The target is a DUF4926 domain-containing protein from a Marinimicrobia bacterium.

Target sequence (residues written without a prefix): MAKKTYISMNNVPIGTKMIIKETGKEVELIEIQNYPTSFIVKFDDGTQDSFLTHQVEILNWPDVSQ

Starting antibody Fv (heavy chain H:, light chain L:, each numbered sequentially): VH: QVQLQESGPGLVKPSETLSLTCTVSGYSISSDHAYNWIRQPFGKGLEWMGYIASSGRTSFNPSLKNRVTISRDTSKNQFSLKLSSVTAADTAVYYCARFDYNEINYYWGQGTTVTVSS VL: DIQMTQSPSSLSASVGDRVTITCRASQDISNRLNWYQQKPGKAPKLLIYYANNLQSGVPSRFSGSGSGTDYTFTISSLQPEDIATYFCQQTKSDPDTFGGGTKLEIK

The predicted pose of the binder on its target:
């Protein structure tokens, strides 16, 4: 879960940019799976992988209007 | 406190496999971060070869094609590089490094020179 | 791959001079750029991370700036101990790529 954020991880918009904490690499969210909540992400080279929500840091929320 | 030390043969014959090991002290390689191999031909720039992350996930520089394998032995807290079918162009100083994106702590080994020669 | 073009490849300056080195990325790297100092026979030493943040213990004469694709490393007043080769590194995406280096010498 993001620090002090009240937005549910199940509601992160598809296309949101994220940082993989262990490698520092930027990825793009393409799917959310559940039980447990997991992010399916796409790397710049088109490959995909799955990460638990605590394994990523969410960058610039695309729906934030402020 | 975190230290990385490369070890392995300094001389490798053409067409054989270069094999190096990095021993990590002061931190478990299965806890966090990415564990990288980087090389530098004498007098030239740095080339990232790949990493093995704390999760076991690997990524390799496509410029090295399928010649690179990176593996680990978590019981010895070591990670290793294999580079197959070497030529003289693979002569370089080889560094292992832990890149810590979240804490801005980048640790490099001292480097080990590998010469590819008959 | 994100290509890093570093310039100049070599530079000669006097003690006290302001020194500027640039790296240009082939695409946006969103400030995911490090600057390193490397002395002969030694591993690179991190000086600047995230384009403009000074690593702990690094003298304040070193600085970084830029955004997007264009980044600059500056030594505000060159000192004799600053003789080294300097490299940039992008860390946004695999493969990590480095600039070609700038060999800095004192006149």
């Amino acid at each position: 879960m993001a620090k002090k954020t009240y937005i549910s991880m199940n509601n992160v918009p598809i296309g949101t940019k994220m940082i993989i904490k262990e490698t520092g690499k930027e990825v793009e969210l393409i799917e959310i799976q559940n039980y447990p909540t997991s992010f399916i992400v796409k790397f710049d080279d088109g490959t995909q992988d799955s990460f638990l929500t605590h394994q990523v840091e969410i960058l610039n929320w695309p729906d934030v209007s402020q | 406190q975190v230290q990385l030390q490369e070890s392995g043969p300094g001389l490798v014959k053409p067409s054989e496999t270069l094999s190096l090991t990095c021993t990590v002290s002061g931190y478990s390689i299965s806890s966090d971060h990415a564990y990288n191999w980087i090389r530098q031909p004498f007098g030239k720039g740095l080339e990232w070869m790949g990493y093995i992350a704390s999760s076991g996930r690997t990524s390799f520089n496509p410029s090295l094609k399928n010649r690179v394998t990176i593996s680990r032995d978590t019981s010895k807290n070591q990670f290793s590089l294999k580079l197959s079918s070497v030529t003289a162009a693979d002569t370089a100083v080889y560094y292992c490094a832990r890149f810590d994106y979240n804490e801005i702590n980048y640790y490099w080994g001292q480097g080990t020179t590998v010469t590819v020669s008959s | 791959d994100i290509q890093m073009t570093q310039s100049p490849s070599s530079l000669s300056a006097s003690v006290g001079d302001r020194v500027t080195i640039t790296c240009r990325a082939s695409q946006d790297i969103s400030n995911r750029l490090n600057w390193y100092q490397q002395k002969p026979g030694k591993a690179p030493k991190l000086l600047i991370y995230y384009a403009n943040n000074l690593q702990s213990g690094v003298p304040s004469r070193f600085s970084g700036s830029g955004s997007g694709t264009d980044y600059t490393f500056t030594i505000s007043s060159l000192q004799p101990e600053d003789i080294a080769t300097y490299f940039c590194q992008q860390t946004k995406s695999d493969p990590d790529t480095f600039g070609g280096g700038t060999k800095l010498e004192i006149k």

Every structure and binding outcome here comes from prediction rather than experiment.

## Step 1

H:Phe99, in CDR-H3, only grazes target Glu22. Does predicted binding drop on mutating H:phenylalanine 99 to leucine?

Result: Yes, it drops, and the starting design remains the incumbent. The variant cannot be placed reliably on the target. The aromatic ring may help support the binding loops.

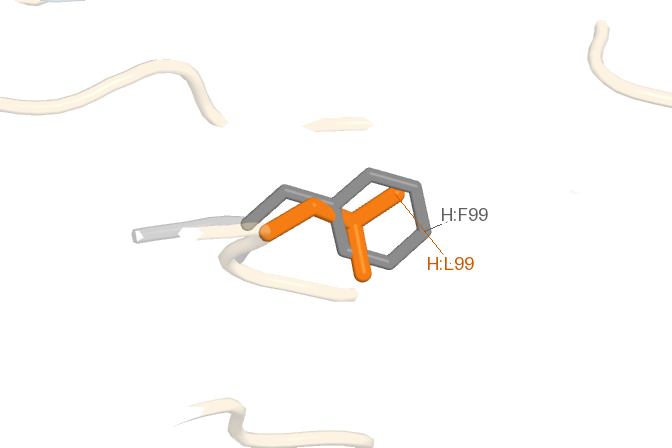
H:phenylalanine 99 to leucine, old side chain gray and new orange, with no target residue (blue in other close-ups) near enough to draw. In every panel, a dashed line is a polar contact in that particular model; some don't hold up in repeat predictions, and the text doesn't count them.

## Step 2

L:Arg32, in CDR-L1, brushes target Ile19, Glu26 and Leu59. Is modelled binding impaired by mutating L:arginine 32 to leucine?

Result: Not at all; it improves, making this the incumbent. Leucine rests against Ile19, a hydrophobic spot that probably suits it better than a charged group. Elsewhere, Glu22 gains a backbone hydrogen bond from H:Ser54 and a salt bridge from H:Arg57, while L:Ser30 hydrogen-bonds to Glu26.

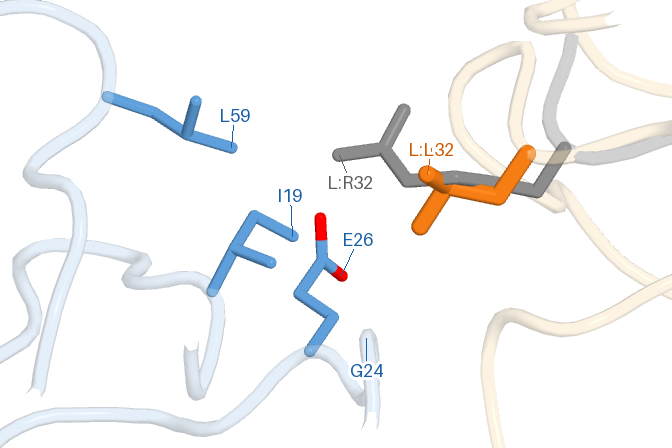
L:arginine 32 to leucine, with target Ile19, Gly24, Glu26 and Leu59.

## Step 3

H:Ser54, in CDR-H2, hydrogen-bonds to target Glu22 through both backbone and side chain. Does H:serine 54 to histidine make a weaker or stronger partner?

Result: Weaker, by prediction, so serine stays. No dependable binding arrangement emerges. A bulky ring probably cannot replace the small hydroxyl beside the carboxylate.

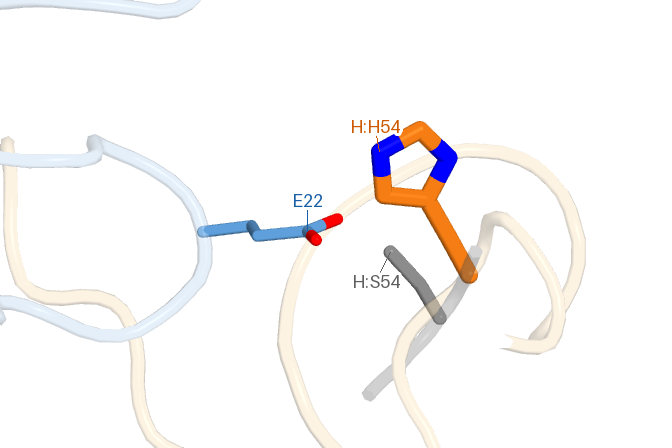
H:serine 54 to histidine, with target Glu22.

## Step 4

In CDR-H1, H:Asp32 and H:His33 skim target Glu22; L:Tyr50, in CDR-L2, has no consistent contact. Does predicted binding fall on combining H:aspartate 32 to alanine, H:histidine 33 to tyrosine and L:tyrosine 50 to arginine?

Result: No, it rises, and all three are kept. L:Arg50 forms a salt bridge with target Glu57, H:Tyr33 skims Glu22, and H:Ala32 finds no lasting partner. A less negative binder may suit this acidic surface, but no single mutation can take the credit.

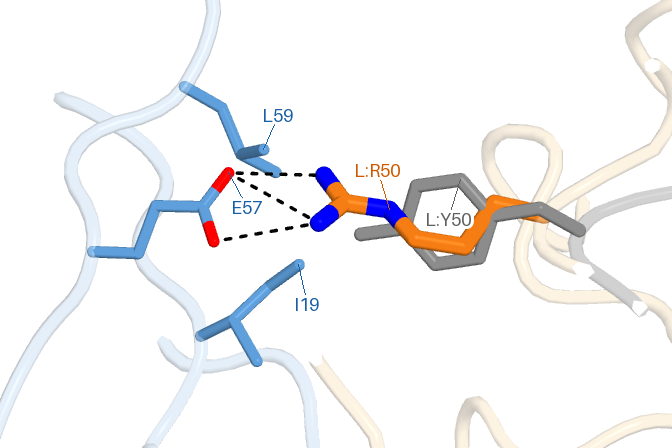
L:tyrosine 50 to arginine, with target Ile19, Glu57 and Leu59.

## Step 5

H:Tyr51, in CDR-H2, lies against target Thr23. Is computed binding impaired by H:tyrosine 51 to asparagine?

Result: Yes, and tyrosine is retained. Asparagine scarcely reaches Thr23, and Glu22 loses its backbone hydrogen bonds from H:Ala34 and H:Ser55 and its packing with H:Ala53. The ring seems to brace the neighbouring contacts.

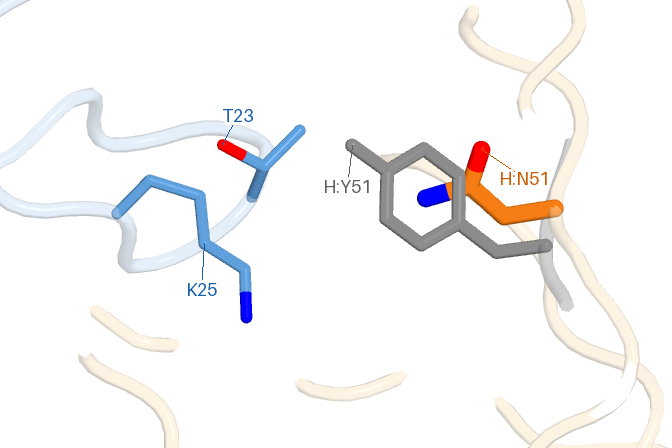
H:tyrosine 51 to asparagine, with target Thr23 and Lys25.

## Step 6

H:Ile104, in CDR-H3, has no regular contact with the target. Does H:isoleucine 104 to arginine give a weaker or stronger partner?

Result: Weaker, the model suggests, and the incumbent stands. Arginine pairs with target Glu57 and H:Ala34 now leans on Glu22, but Glu22 loses the same bonds and packing as in step 5. The new salt bridge may pull the binder out of register.

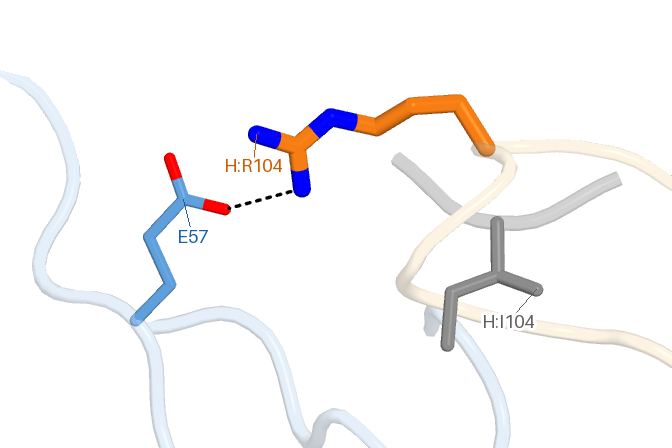
H:isoleucine 104 to arginine near target Glu57, with the old binder overlaid on the new pose.

## Step 7

H:Ile29, in CDR-H1, makes no persistent target contact. Does predicted binding go down after H:isoleucine 29 to serine?

Result: No, it goes up, and this becomes the incumbent. Serine has no stable contact either. However, H:Ala32 settles against target Lys21 and Glu22, and H:Arg57 hydrogen-bonds to the Ser50 backbone, while H:Ser54 loses its backbone bond to Glu22. The effect looks indirect, perhaps a shift in the loop.

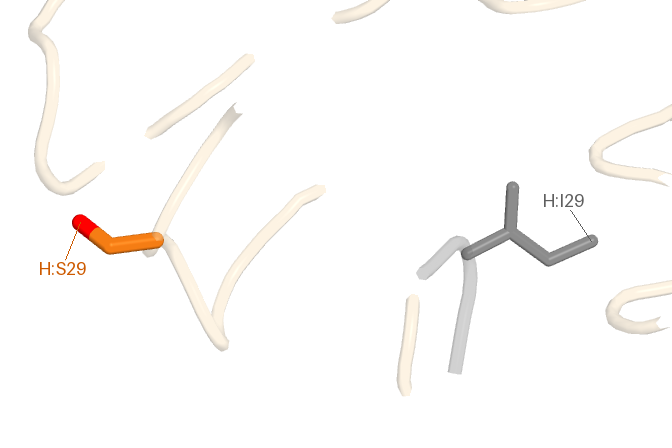
H:isoleucine 29 to serine, with the old binder overlaid on the new pose and no target residue within drawing range.

## Step 8

H:Phe99 now presses against target Glu22, Thr23 and Gly24. Is modelled binding impaired by H:phenylalanine 99 to tyrosine?

Result: No, it is roughly preserved, and phenylalanine stays. Tyrosine keeps those contacts and adds a hydrogen bond to the Lys21 backbone. Given leucine's outcome, the ring seems to matter more than the hydroxyl.

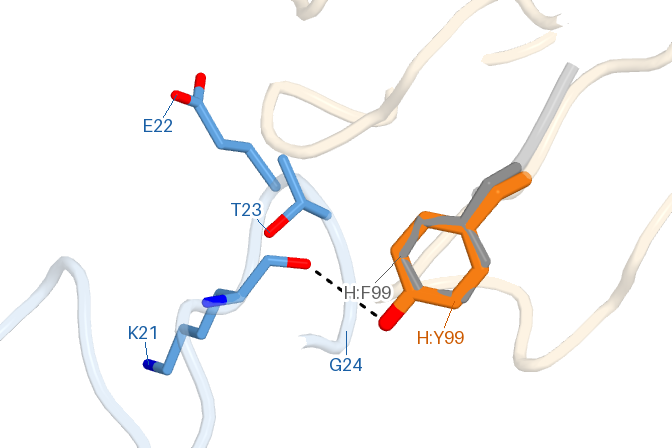
H:phenylalanine 99 to tyrosine, with target Lys21, Glu22, Thr23 and Gly24.

## Step 9

H:Tyr101, in CDR-H3, rests on target Lys21 and Glu57 and hydrogen-bonds to the latter. Does H:tyrosine 101 to tryptophan make a weaker or stronger partner?

Result: Apparently neither, as predicted binding is similar, so tyrosine remains. Tryptophan covers Ile19, Lys21 and Glu57, but the hydrogen bond and L:Arg50's salt bridge to Glu57 disappear. Extra packing may offset the lost polar contacts.

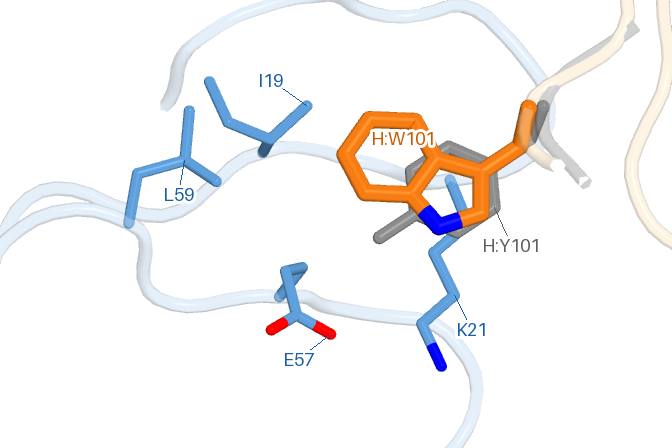
H:tyrosine 101 to tryptophan, with target Ile19, Lys21, Glu57 and Leu59.

## Step 10

H:Tyr101 still spans target Lys21 and Glu57. Does computed binding decline after H:tyrosine 101 to proline?

Result: Yes, it declines, and the mutation is dropped. Proline reaches only Lys21, which loses its contact with H:Ala32. Proline probably lacks the reach of an aromatic side chain and may also distort the loop.

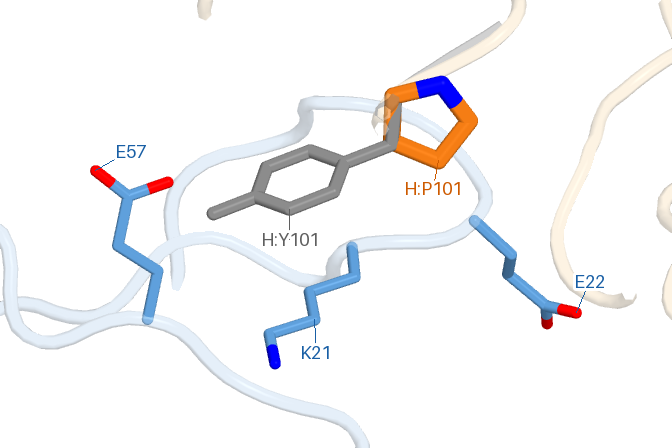
H:tyrosine 101 to proline, with target Lys21, Glu22 and Glu57.

## Step 11

H:Ala32 sits against target Lys21 and Glu22. Is predicted binding impaired by H:alanine 32 to aspartate, which restores the starting residue?

Result: No, it holds about level, and alanine stays. Aspartate keeps only the Lys21 contact. This suggests that removing the acid is not the main source of step 4's gain, although the loop has since changed at position 29.

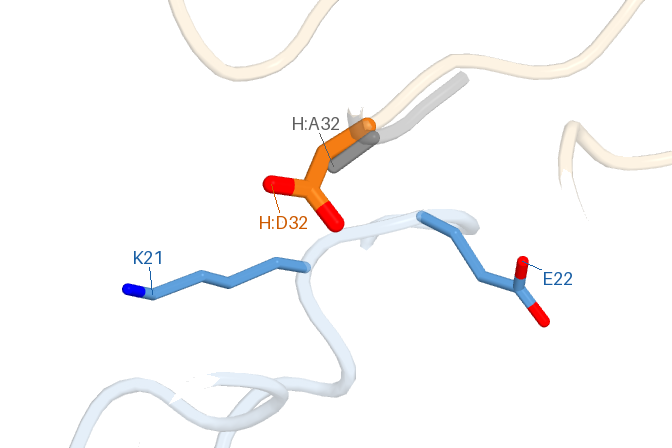
H:alanine 32 to aspartate, with target Lys21 and Glu22.

## Step 12

L:Gln27, in CDR-L1, makes glancing contact with target Asp44. Does L:glutamine 27 to tyrosine give a weaker or stronger partner?

Result: Neither, in the model, so the incumbent is unchanged. Tyrosine finds no firm contact, and this position is probably too peripheral to contribute much.

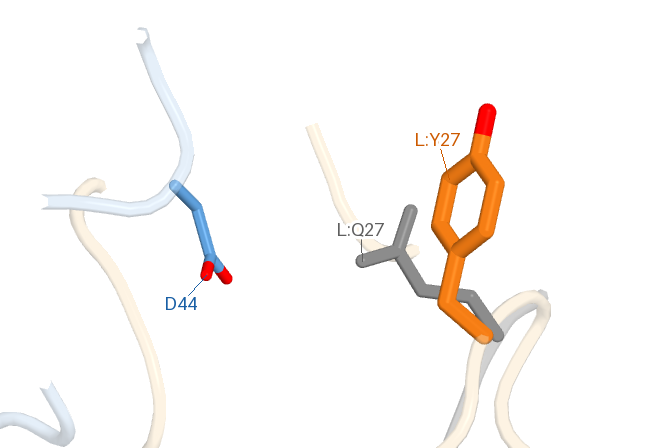
L:glutamine 27 to tyrosine, with target Asp44.

## Step 13

H:Ala53, in CDR-H2, nestles against target Glu22. L:Lys92, in CDR-L3, lies along Glu26, shares a backbone hydrogen bond with it, and forms salt bridges with Glu26 and Asp44. Does predicted binding fall with H:alanine 53 to asparagine plus L:lysine 92 to methionine?

Result: Yes, sharply, and neither is kept. The modelled complex is too uncertain to show contacts. Methionine cannot form salt bridges, and asparagine may crowd Glu22; either or both could be responsible.

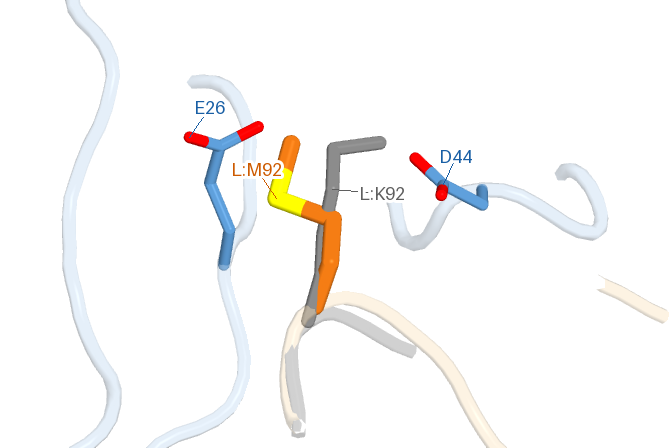
L:lysine 92 to methionine near target Glu26 and Asp44, with the variant overlaid on the earlier pose.

## Step 14

H:Tyr33 only just reaches target Glu22. Is computed binding impaired by H:tyrosine 33 to phenylalanine?

Result: No, it is about the same, and tyrosine remains. Phenylalanine makes the same marginal contact, so the hydroxyl appears dispensable.

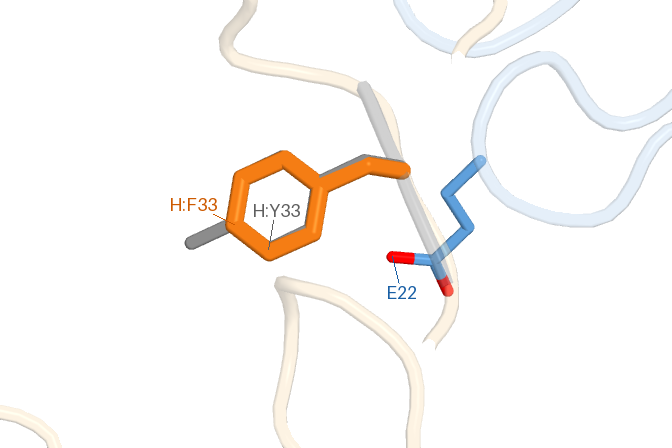
H:tyrosine 33 to phenylalanine, with target Glu22.

## Step 15

In CDR-H2, H:Ser55 hydrogen-bonds to target Glu22, while H:Arg57 forms salt bridges with Glu22 and Asp49, bonds to the Ser50 backbone and leans on Phe51. In CDR-L3, L:Ser93 touches and hydrogen-bonds to Asp44. Do H:serine 55 to aspartate, H:arginine 57 to tryptophan and L:serine 93 to asparagine together make a weaker or stronger partner?

Result: Far weaker, by prediction, and the incumbent stands. No trustworthy placement is found. Adding an acid and removing a positive charge beside Glu22 plausibly repels it, though the three effects cannot be separated.

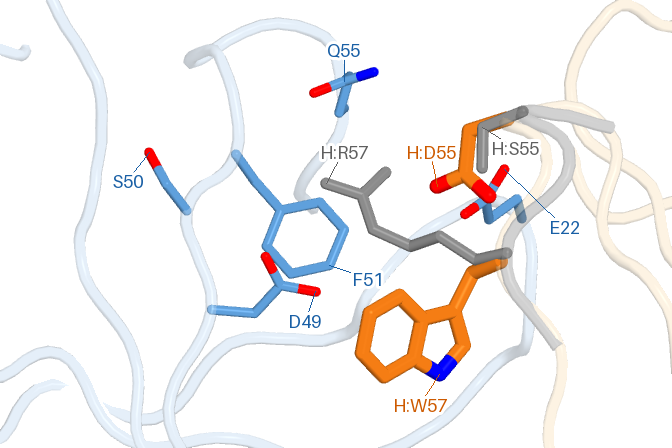
H:arginine 57 to tryptophan and H:serine 55 to aspartate near target Glu22, Asp49, Ser50 and Phe51, overlaid on the earlier pose.

## Step 16

H:Glu103, in CDR-H3, has no settled target contact; L:Asp94, in CDR-L3, lies against target Lys25 and forms a salt bridge with it. Does predicted binding drop with H:glutamate 103 to aspartate plus L:aspartate 94 to threonine?

Result: No, it rises instead, and both are kept. L:Thr94 touches Lys25 without the salt bridge, and H:Asp103 remains unengaged. The contacts do not explain the gain, and neither mutation is tested alone.

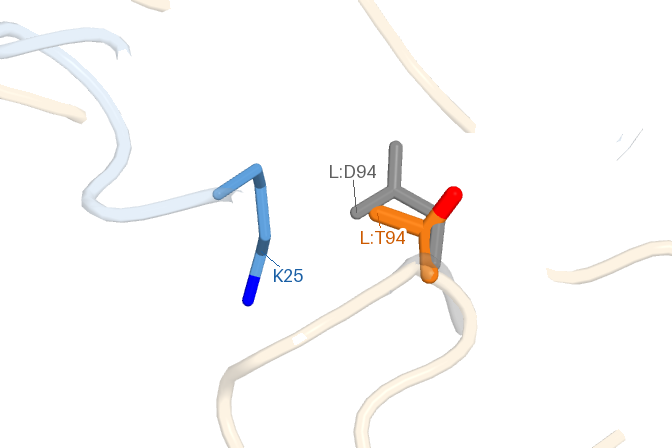
L:aspartate 94 to threonine, with target Lys25.

## What the predictions favor

The step 16 design is the best overall, predicted to bind far better than the start, with a confidently modelled interface. It carries the mutations from steps 2, 4, 7 and 16.

Final sequence: VH: QVQLQESGPGLVKPSETLSLTCTVSGYSSSSAYAYNWIRQPFGKGLEWMGYIASSGRTSFNPSLKNRVTISRDTSKNQFSLKLSSVTAADTAVYYCARFDYNDINYYWGQGTTVTVSS VL: DIQMTQSPSSLSASVGDRVTITCRASQDISNLLNWYQQKPGKAPKLLIYRANNLQSGVPSRFSGSGSGTDYTFTISSLQPEDIATYFCQQTKSTPDTFGGGTKLEIK

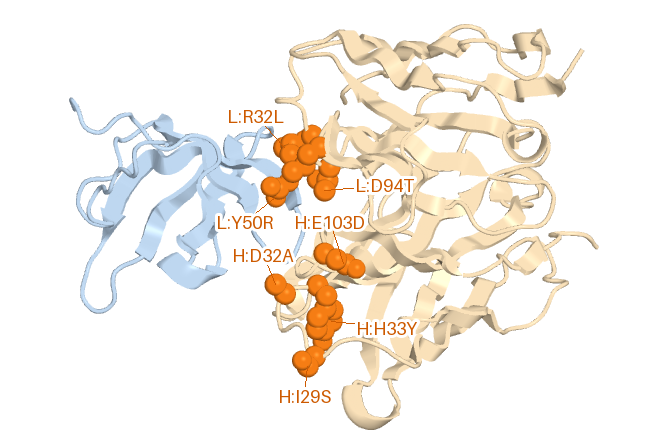
The final complex, target pale blue and binder pale orange, with side chains that differ from the start as orange spheres.

The predictions favor a close fit around target Glu22: small hydrogen-bond donors at H:Ser54 and H:Ser55, compact H:Ala53, positive H:Arg57 and a backbone bond from H:Ala34. Around this site they favor aromatic rings, with H:Tyr51 on Thr23, phenylalanine or tyrosine at H:99, and tyrosine or tryptophan at H:101.

On the light chain, the favored design places hydrophobic L:Leu32 against Ile19 and answers charge with charge: L:Arg50 with Glu57, L:Lys92 with Glu26 and Asp44, and L:Asp96 with Lys25. A second acid for Lys25, at L:94, appears unnecessary. Away from direct contact, serine is preferred to isoleucine at H:29.

The predictions argue against losing the rings at H:51, H:99 or H:101 and against bulk at H:54. On the evidence of combined mutations only, they also discourage adding negative charge beside Glu22 or removing the positive charges at H:57 and L:92. An added salt bridge or hydrogen bond does not guarantee a predicted gain, especially if it loosens the hold on Glu22.